Side chains at the interface of a minibinder and a polyketide cyclase

The surface that the binder covered on this polyketide cyclase from Actinomycetota consisted of a largely nonpolar helical stretch and its neighbouring loops, with several arginines along the edge. The binder was a helical minibinder of 74 residues.

Target sequence: MRRSRDTRYHLAEFLGPPAFRCAAPWRSRHMRFTNVISINRSLDQVFDYLIHFENIPRWNYAITETRMITDGPVCVGSRYVQTRTIPSPSTESFEITAFEPRSGFSLSGDLGPFAAHVSYALQPTADATVLTNTMDLRAAGPRRLVARLAAPGIESAVAANLGVLKNLLENGDADTLGRRH

Starting binder sequence: MSEFEKEAEWIKKYIDVDTIKEALEDIKKLLENGSEDVKDIDREDIELLKKVLEMNGQSDDELIDLAEKIIDAL

A model of the two together, with the target as the first chain:
């Protein structure tokens, strides 16, 4: 079995304080972190762009292609494969596990050697959309220490990707963003 | 490339050499102090970190030697 068949894995509680350098940071075998950004665009614009997961390579530099392998519109159970090029070519997959139009969605799948549950929640403000991304990573097998050491780097990479997403949505016009040749 | 090497390549992106050094030094102190916390450290994690050091062109024999000593002690 490549990875757990239970892709709807619930978040296990972290044991002890969250600090990286506290008593035994390698005891937890999973990590959870959250990134929040504000995008100066309407909820509909942000949501519609995000759910076209084929757009992922435009804002995640490590991914060169994301392709839907199920039929029909995005819904719970939709599955995707994606090609990661860094550090070397590899294939990852994910499945949509929750989908609430104009409010948010969740997915579960691979992130390198980790099983990941990822959630996006959108809340409108006056002139913007607040996007909350939550990552819950569980190491496959006995990878507790490596997972703890990698978490800050992964969190930073996700934050950087969200910054690119924000810039694309705020600084592109609809014609530029919508052109798919 | 083996699955282990692929995993090390992926992890190399997110864990730098200084972070590995700090972790190995912390584990060394736990071993020297006879701490029971070392029981929670998986040998395979240290082997993976050692591989990442090697992939980064780490030529610091002291750091590689430290990783090997920890692997042997676990």
């Amino acid at each position: 079995m490549r990875r757990s068949r239970d892709t709807r894995y619930h978040l296990a509680e972290f044991l002890g304080p969250p600090a990286f350098r506290c008593a035994a940071p390698w005891r937890s075998r999973h990590m959870r972190f959250t990134n929040v950004i504000s995008i100066n665009r309407s909820l509909d614009q942000v949501f519609d762009y995000l759910i076209h997961f084929e757009n992922i390579p435009r804002w995640n530099y490590a991914i060169t292609e994301t392709r839907m392998i199920t039929d029909g519109p995005v819904c719970v159970g939709s599955r995707y494969v994606q090609t990661r090029t860094i550090p070397s070519p590899s294939t990852e997959s994910f499945e949509i596990t929750a989908f609430e139009p104009r409010s948010g969605f969740s997915l579960s799948g691979d992130l390198g050697p980790f099983a990941a549950h990822v959630s996006y929640a959108l809340q409108p403000t006056a002139d913007a959309t607040v996007l909350t991304n939550t990552m819950d990573l569980r190491a496959a097998g006995p990878r507790r220490l490596v997972a703890r050491l990698a978490a800050p780097g992964i969190e930073s990479a996700v934050a950087a990707n969200l910054g690119v997403l924000k810039n694309l949505l705020e600084n592109g016009d609809a014609d530029t963003l919508g052109r798919r040749h | 490339m083996s699955e282990f090497e692929k995993e090390a390549e992926w992890i190399k992106k997110y864990i730098d050499v200084d972070t590995i050094k700090e972790a190995l030094e912390d584990i060394k102190k736990l071993l020297e102090n006879g701490s029971e916390d070392v029981k929670d450290i998986d040998r395979e994690d240290i082997e993976l970190l050692k591989k990442v050091l090697e992939m980064n062109g780490q030529s610091d024999d002291e750091l590689i030697d430290l990783a090997e000593k920890i692997i042997d002690a676990l």

All structures and binding effects described here were computed, and none was measured.

In the starting model, binder helix 1 laid W10, I11 and Y14 across the target loop from L111 to F114 and the helical residues V146, A150, G153 and I154. Helix 2 touched target L149 and W26, while helix 4 covered target V146. The binder's acidic residues E7, D37, D40, D42, E44 and D45 lay by target R27, R143 and R144. Each variant was made from the parent sequence, meaning the best design up to that point, and was compared with it.

Swapping D to K at position 45 was expected to hurt binding severely. In binder helix 4, D45 had rested against target R143, L145 and V146 and hydrogen bonded to the backbone of R144 and L145. A carboxylate suits the exposed amide groups at the start of a helix, whereas lysine cannot accept their hydrogen bonds and brings positive charge toward arginines. That explanation was only an inference, since the variant could not be placed reliably on the target.

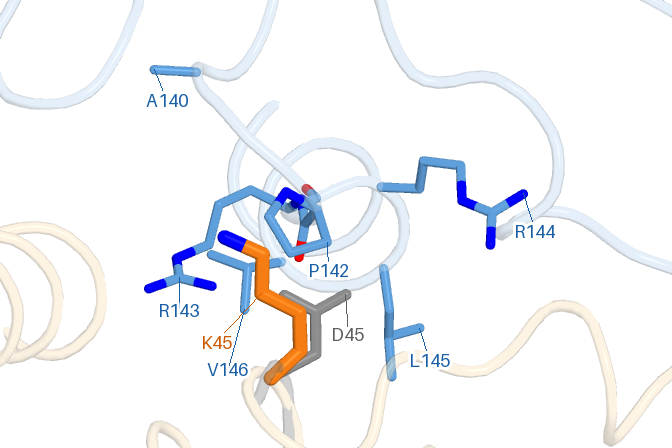
D to K at position 45, overlaid on the parent pose near target R143, R144, L145 and V146, with the old side chain gray, the new one orange and target residues blue. Here and below, any dashes link polar atoms that lie close in one sampled model; the text follows the consensus of the predictions, so the two can differ.

Two swaps together, W to I at position 10 and D to Q at position 26, were expected to hurt greatly. W10 in binder helix 1 had covered target L111, G112, P113, F114 and I154, while D26 in helix 2 had no consistent partner. No dependable binding arrangement emerged. Loss of the broad aromatic face was the likelier cause, though the pair did not separate the two effects.

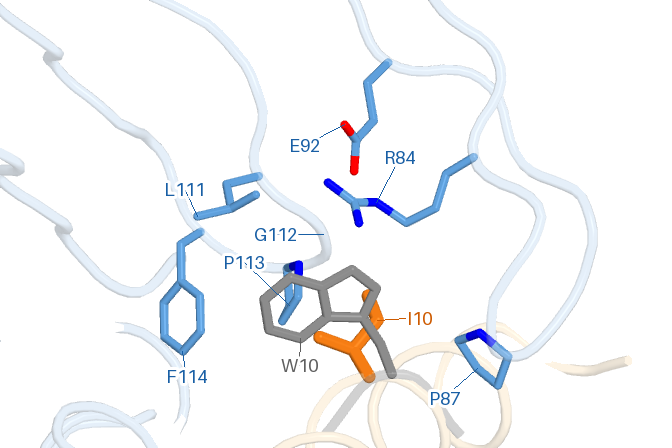
W to I at position 10, overlaid on the parent pose beside target P87 and L111 to F114.

For E to D at position 22 with L to M at position 30, the expected effect was neutral. Both sat in binder helix 2. D22 grazed target R8, Y9 and H10, where glutamate had made no lasting contact, and position 30 traded target W26 for L11. One nonpolar contact apparently substituted for another, and the parent sequence was retained.

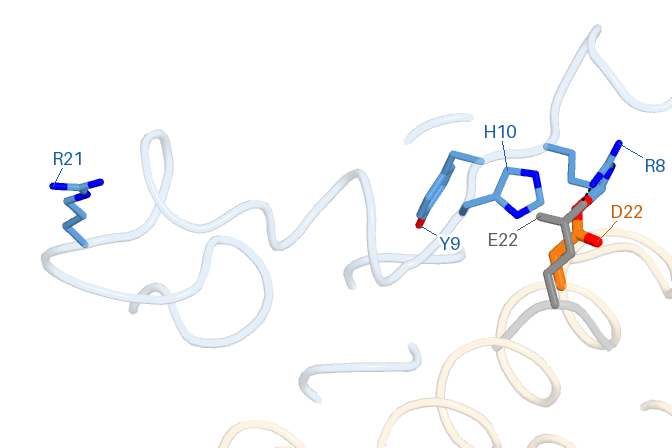
E to D at position 22, with target R8, Y9, H10 and R21.

A variant with E to K at position 22 was expected to hurt binding badly. Neither side chain held a steady contact with the target, yet the binder shifted and its L30 left target W26. Reversing a charge near an arginine-rich target may have been unfavorable, which would fit the tolerance of aspartate here, but direct contacts did not explain the loss.

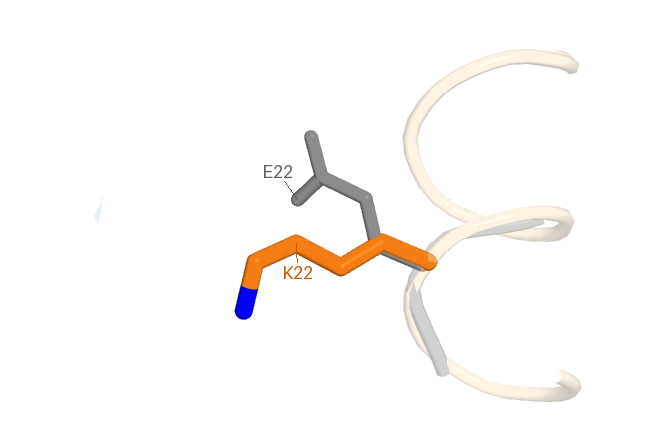
E to K at position 22, with the parent overlaid on the new pose and no target residue near enough to draw.

Changing K to W at position 13 was expected neither to help nor to hurt. This helix 1 lysine had hydrogen bonded to target Y61 and leaned on I86. Tryptophan kept both interactions and added packing against Y61 and P87. Elsewhere, binder D40 gained a backbone hydrogen bond with target W26 as binder L30 lost its contact there. The changes may have cancelled, and the swap was not kept.

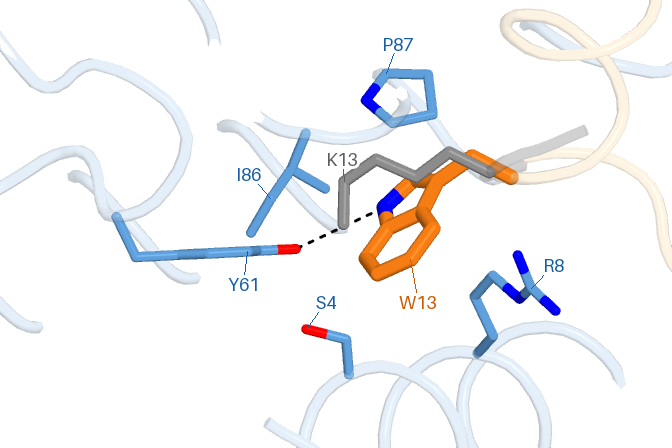
K to W at position 13, beside target Y61, I86 and P87.

The swap of W to Q at position 10 was expected to hurt. Glutamine touched only target P87, abandoning the L111 to F114 loop and I154. The binder moved, gaining hydrogen bonds from Y14 to target Y61 and from D26 to target W26, but losing other contacts, including the salt bridge from D40 to target R27. A flexible polar side chain seemed a poor replacement for a ring on this nonpolar patch.

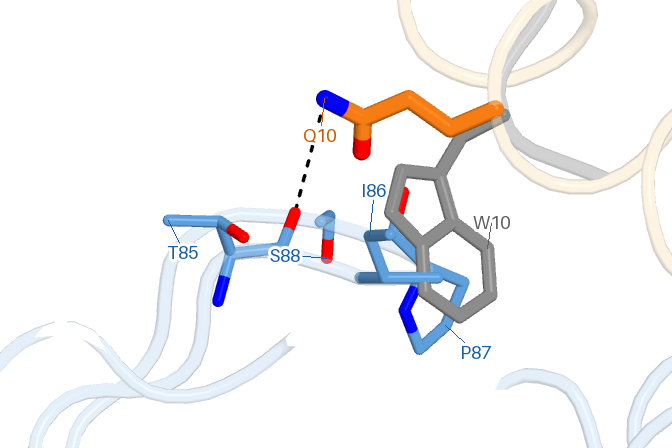
W to Q at position 10, with the parent overlaid on the new pose near target T85 to S88.

Little change in binding was expected from E to M at position 44. In binder helix 4, glutamate had packed against target P142 and formed a salt bridge with R143, which methionine only brushed. Binder D40, D42 and D45 also lost polar links to target R144. The contacts did not explain why these losses cost so little, and the parent sequence stayed as it was.

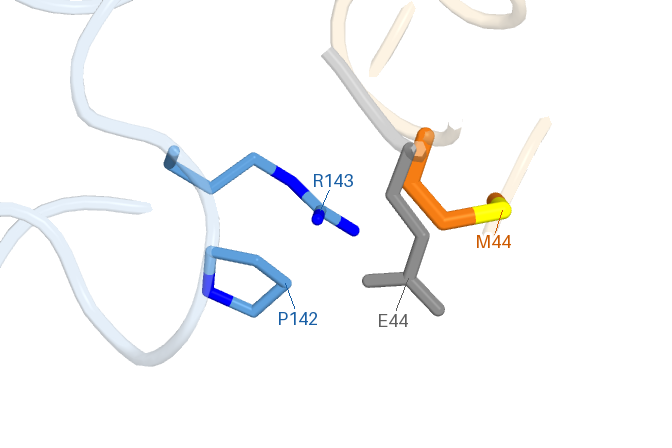
E to M at position 44, next to target P142 and R143.

Combining K to Y at position 13 with D to E at position 16 was expected to help. Tyrosine preserved the hydrogen bond to target Y61 and the contact with I86, and it reached P87, which binder E9 ceased to touch. Position 16, in a binder loop, had no stable contact before or after. A ring against proline was a plausible gain, but tryptophan had made similar contacts without benefit, and neither swap was tested alone. Both entered the parent sequence.

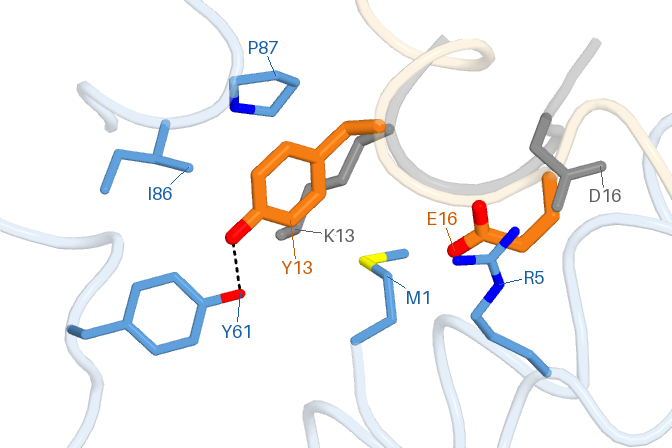
K to Y at position 13 and D to E at position 16, with target M1, R5, Y61, I86 and P87.

The pairing of D to V at position 37 and D to I at position 45 was expected to hurt. In this parent, D37 of helix 3 no longer held the target, and valine did not either. Isoleucine retained the packing of D45 and added target P142, but could not hydrogen bond to the L145 backbone. The salt bridge from binder D42 to target R144 also disappeared. Extra packing probably could not replace the polar bonds, although position 37 may have contributed.

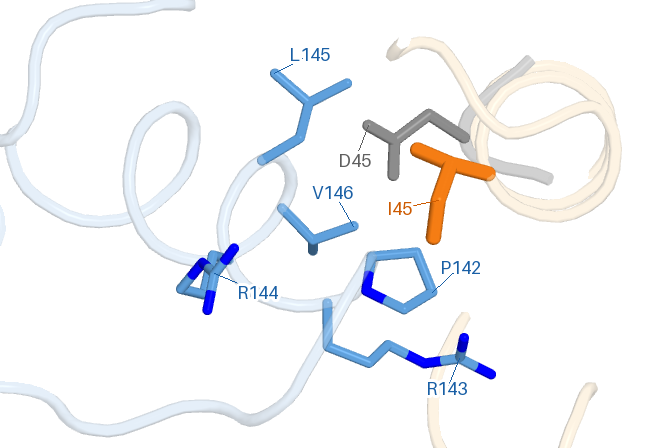
D to I at position 45, among target residues P142 to V146.

Going from L to W at position 49 was expected to hurt a great deal. Leucine in binder helix 4 had fitted against target V146 and L149, whereas tryptophan met L145 and L149. Helix 2 gained contacts with target W26, but binder I11, D42 and E44 lost theirs with target F114, R144 and P142, respectively. The large indole may have disturbed a closely fitted region.

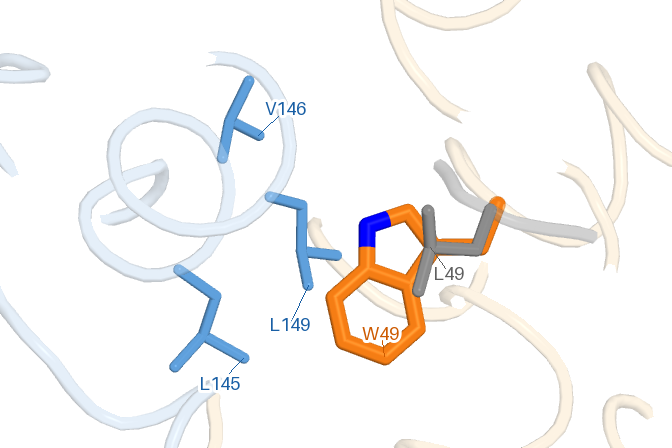
L to W at position 49, with target L145, V146 and L149.

A variant carrying D to M at position 42 was expected to hurt binding. The aspartate, in the binder loop before helix 4, had lain against target P142 and paired with R144. Methionine only skimmed P142. The salt bridge to target R143 passed from binder E44 to D45, and binder I11 left target F114. Removing the negative charge beside R144 was a likely cause.

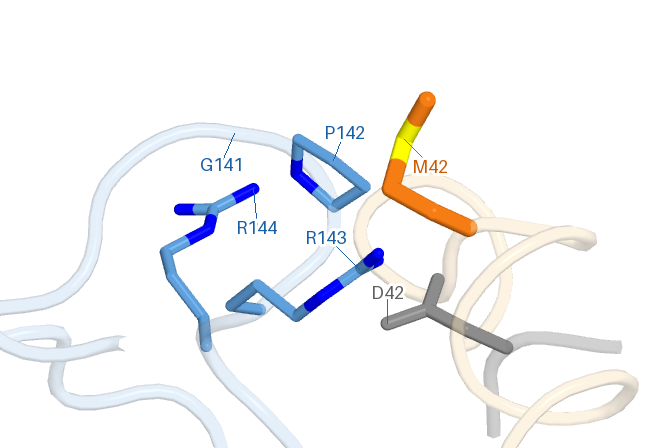
D to M at position 42, alongside target G141 to R144.

Swapping W to F at position 10 was expected to help, and the swap was carried forward. Phenylalanine kept the contacts with target P87 and L111 to F114, though it fell short of I154 in this model, and binder E44 lost its salt bridge to target R143. No added contact accounted for the gain. Taken with the isoleucine and glutamine variants, it suggested that the loop favored an aromatic ring and accommodated the smaller one more easily.

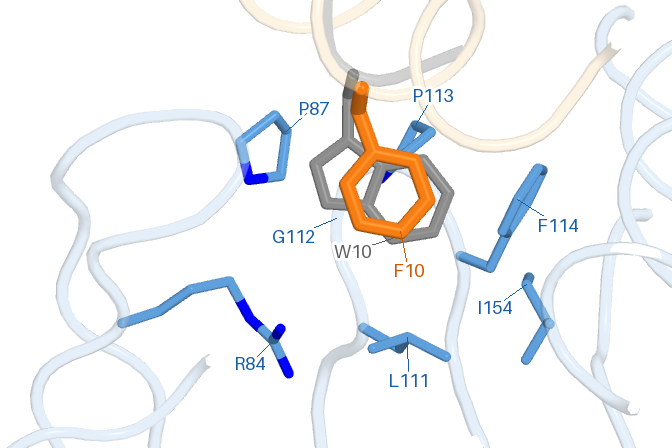
W to F at position 10, with target P87, L111 to F114 and I154.

With V to I at position 38, binding was expected to stay about the same. Neither residue at this helix 3 position engaged the target consistently, so the extra carbon presumably had nothing to offer the interface. The parent sequence kept valine.

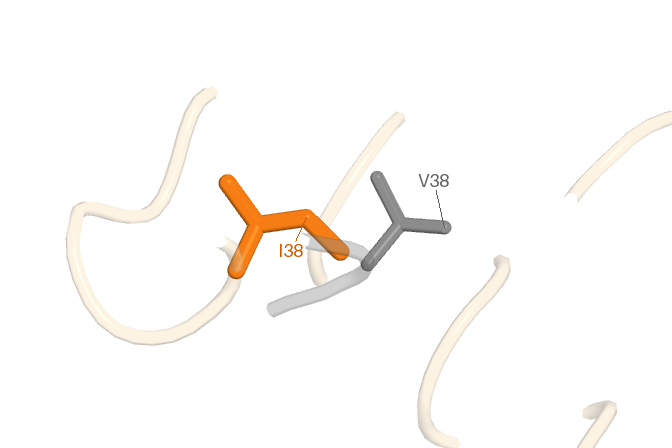
V to I at position 38, with no target residue close enough to show.

The change of I to Y at position 11 was expected to help. Isoleucine in binder helix 1 had touched target F114 and V146. Tyrosine held both and extended to P113 and A150, so its longer, flat side chain probably filled the space between the target's loop and helix more fully. No hydrogen bond to the target appeared for its hydroxyl. The swap joined the parent sequence.

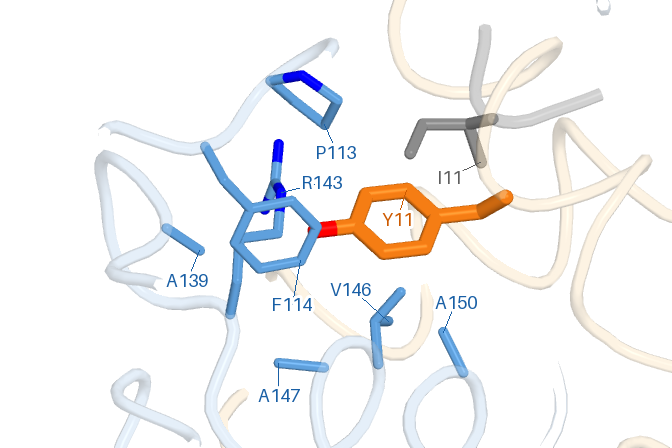
I to Y at position 11, near target P113, F114, V146 and A150.

Exchanging S to Y at position 35 was expected to hurt. This binder loop position made no persistent target contact with either side chain. Binder D40 lost its packing against target W26, while binder E44 regained its salt bridge with target R143. These changes gave no clear explanation, although a bulky ring might have altered the loop's shape.

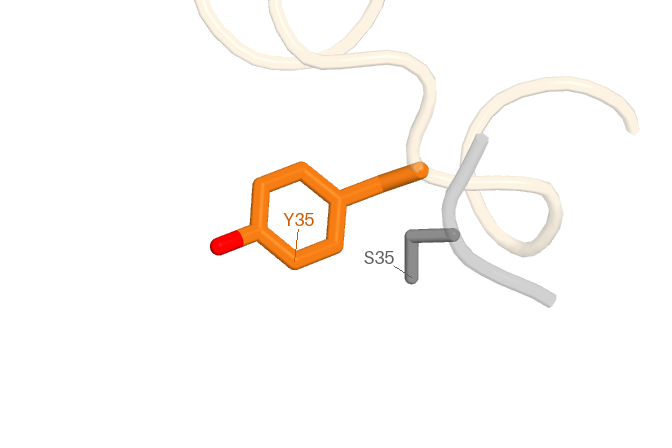
S to Y at position 35, with no target residue within drawing range.

The variant with D to Y at position 45 was expected to hurt binding sharply. Tyrosine packed against target P142, R143 and V146 and hydrogen bonded to R143, but gave up the bonds aspartate had made to the backbone of R144, L145 and V146. The binder shifted, gaining contacts with target W26 and R27 through I41 and D37, while its Y11 left target A150 and its D40 lost hold of W26 and R144. As with lysine and isoleucine, the missing feature seemed to be a small acceptor at the start of the target helix.

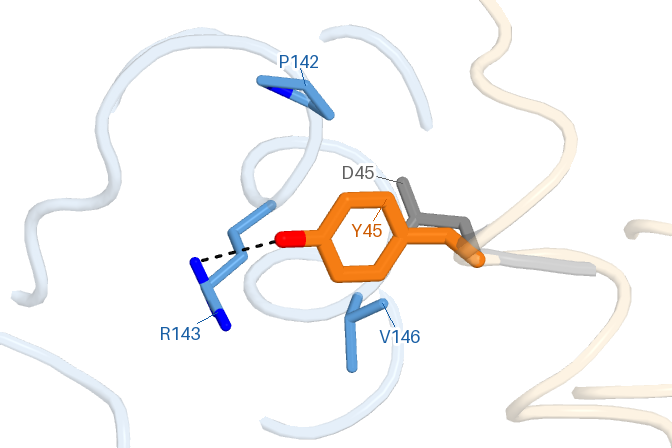
D to Y at position 45, with the parent overlaid on the new pose by target P142, R143 and V146.

The best design overall carried W to F at position 10, I to Y at position 11, K to Y at position 13 and D to E at position 16. It was predicted to bind far better than the starting design, and its interface was modelled with confidence.

Final binder sequence: MSEFEKEAEFYKYYIEVDTIKEALEDIKKLLENGSEDVKDIDREDIELLKKVLEMNGQSDDELIDLAEKIIDAL

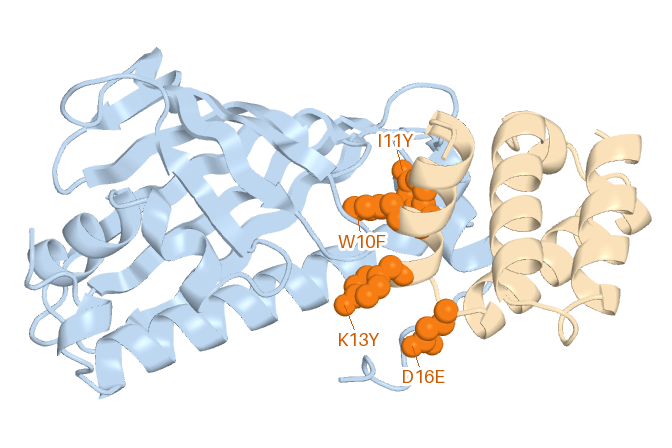
The whole final complex, with the target pale blue, the binder pale orange and the side chains that differ from the start as orange spheres.

The predictions favored an aromatic face on binder helix 1. In the final model, F10 lay on target P87, the L111 to F114 loop and I154, Y11 spanned that loop and the helix at V146 and A150, and Y14 covered G153 and I154. Y13 both packed against and hydrogen bonded to target Y61, though its benefit was seen only together with E16. Binder I15, L48 and L49 supplied aliphatic packing around target V146, L149 and A150.

At the arginine-rich edge, the predictions favored short acidic side chains on the binder: D45 against the backbone of target R144 to V146, and D42 beside R144. Binder D40 paired with target R27 but was never varied, and E44 tolerated methionine. The models argued against nonaromatic residues at position 10, a bulky ring at 49, and replacing aspartate at 42 or 45. They also disfavored lysine at 22 and tyrosine at 35, so even positions without a steady target contact could not be assumed free to change.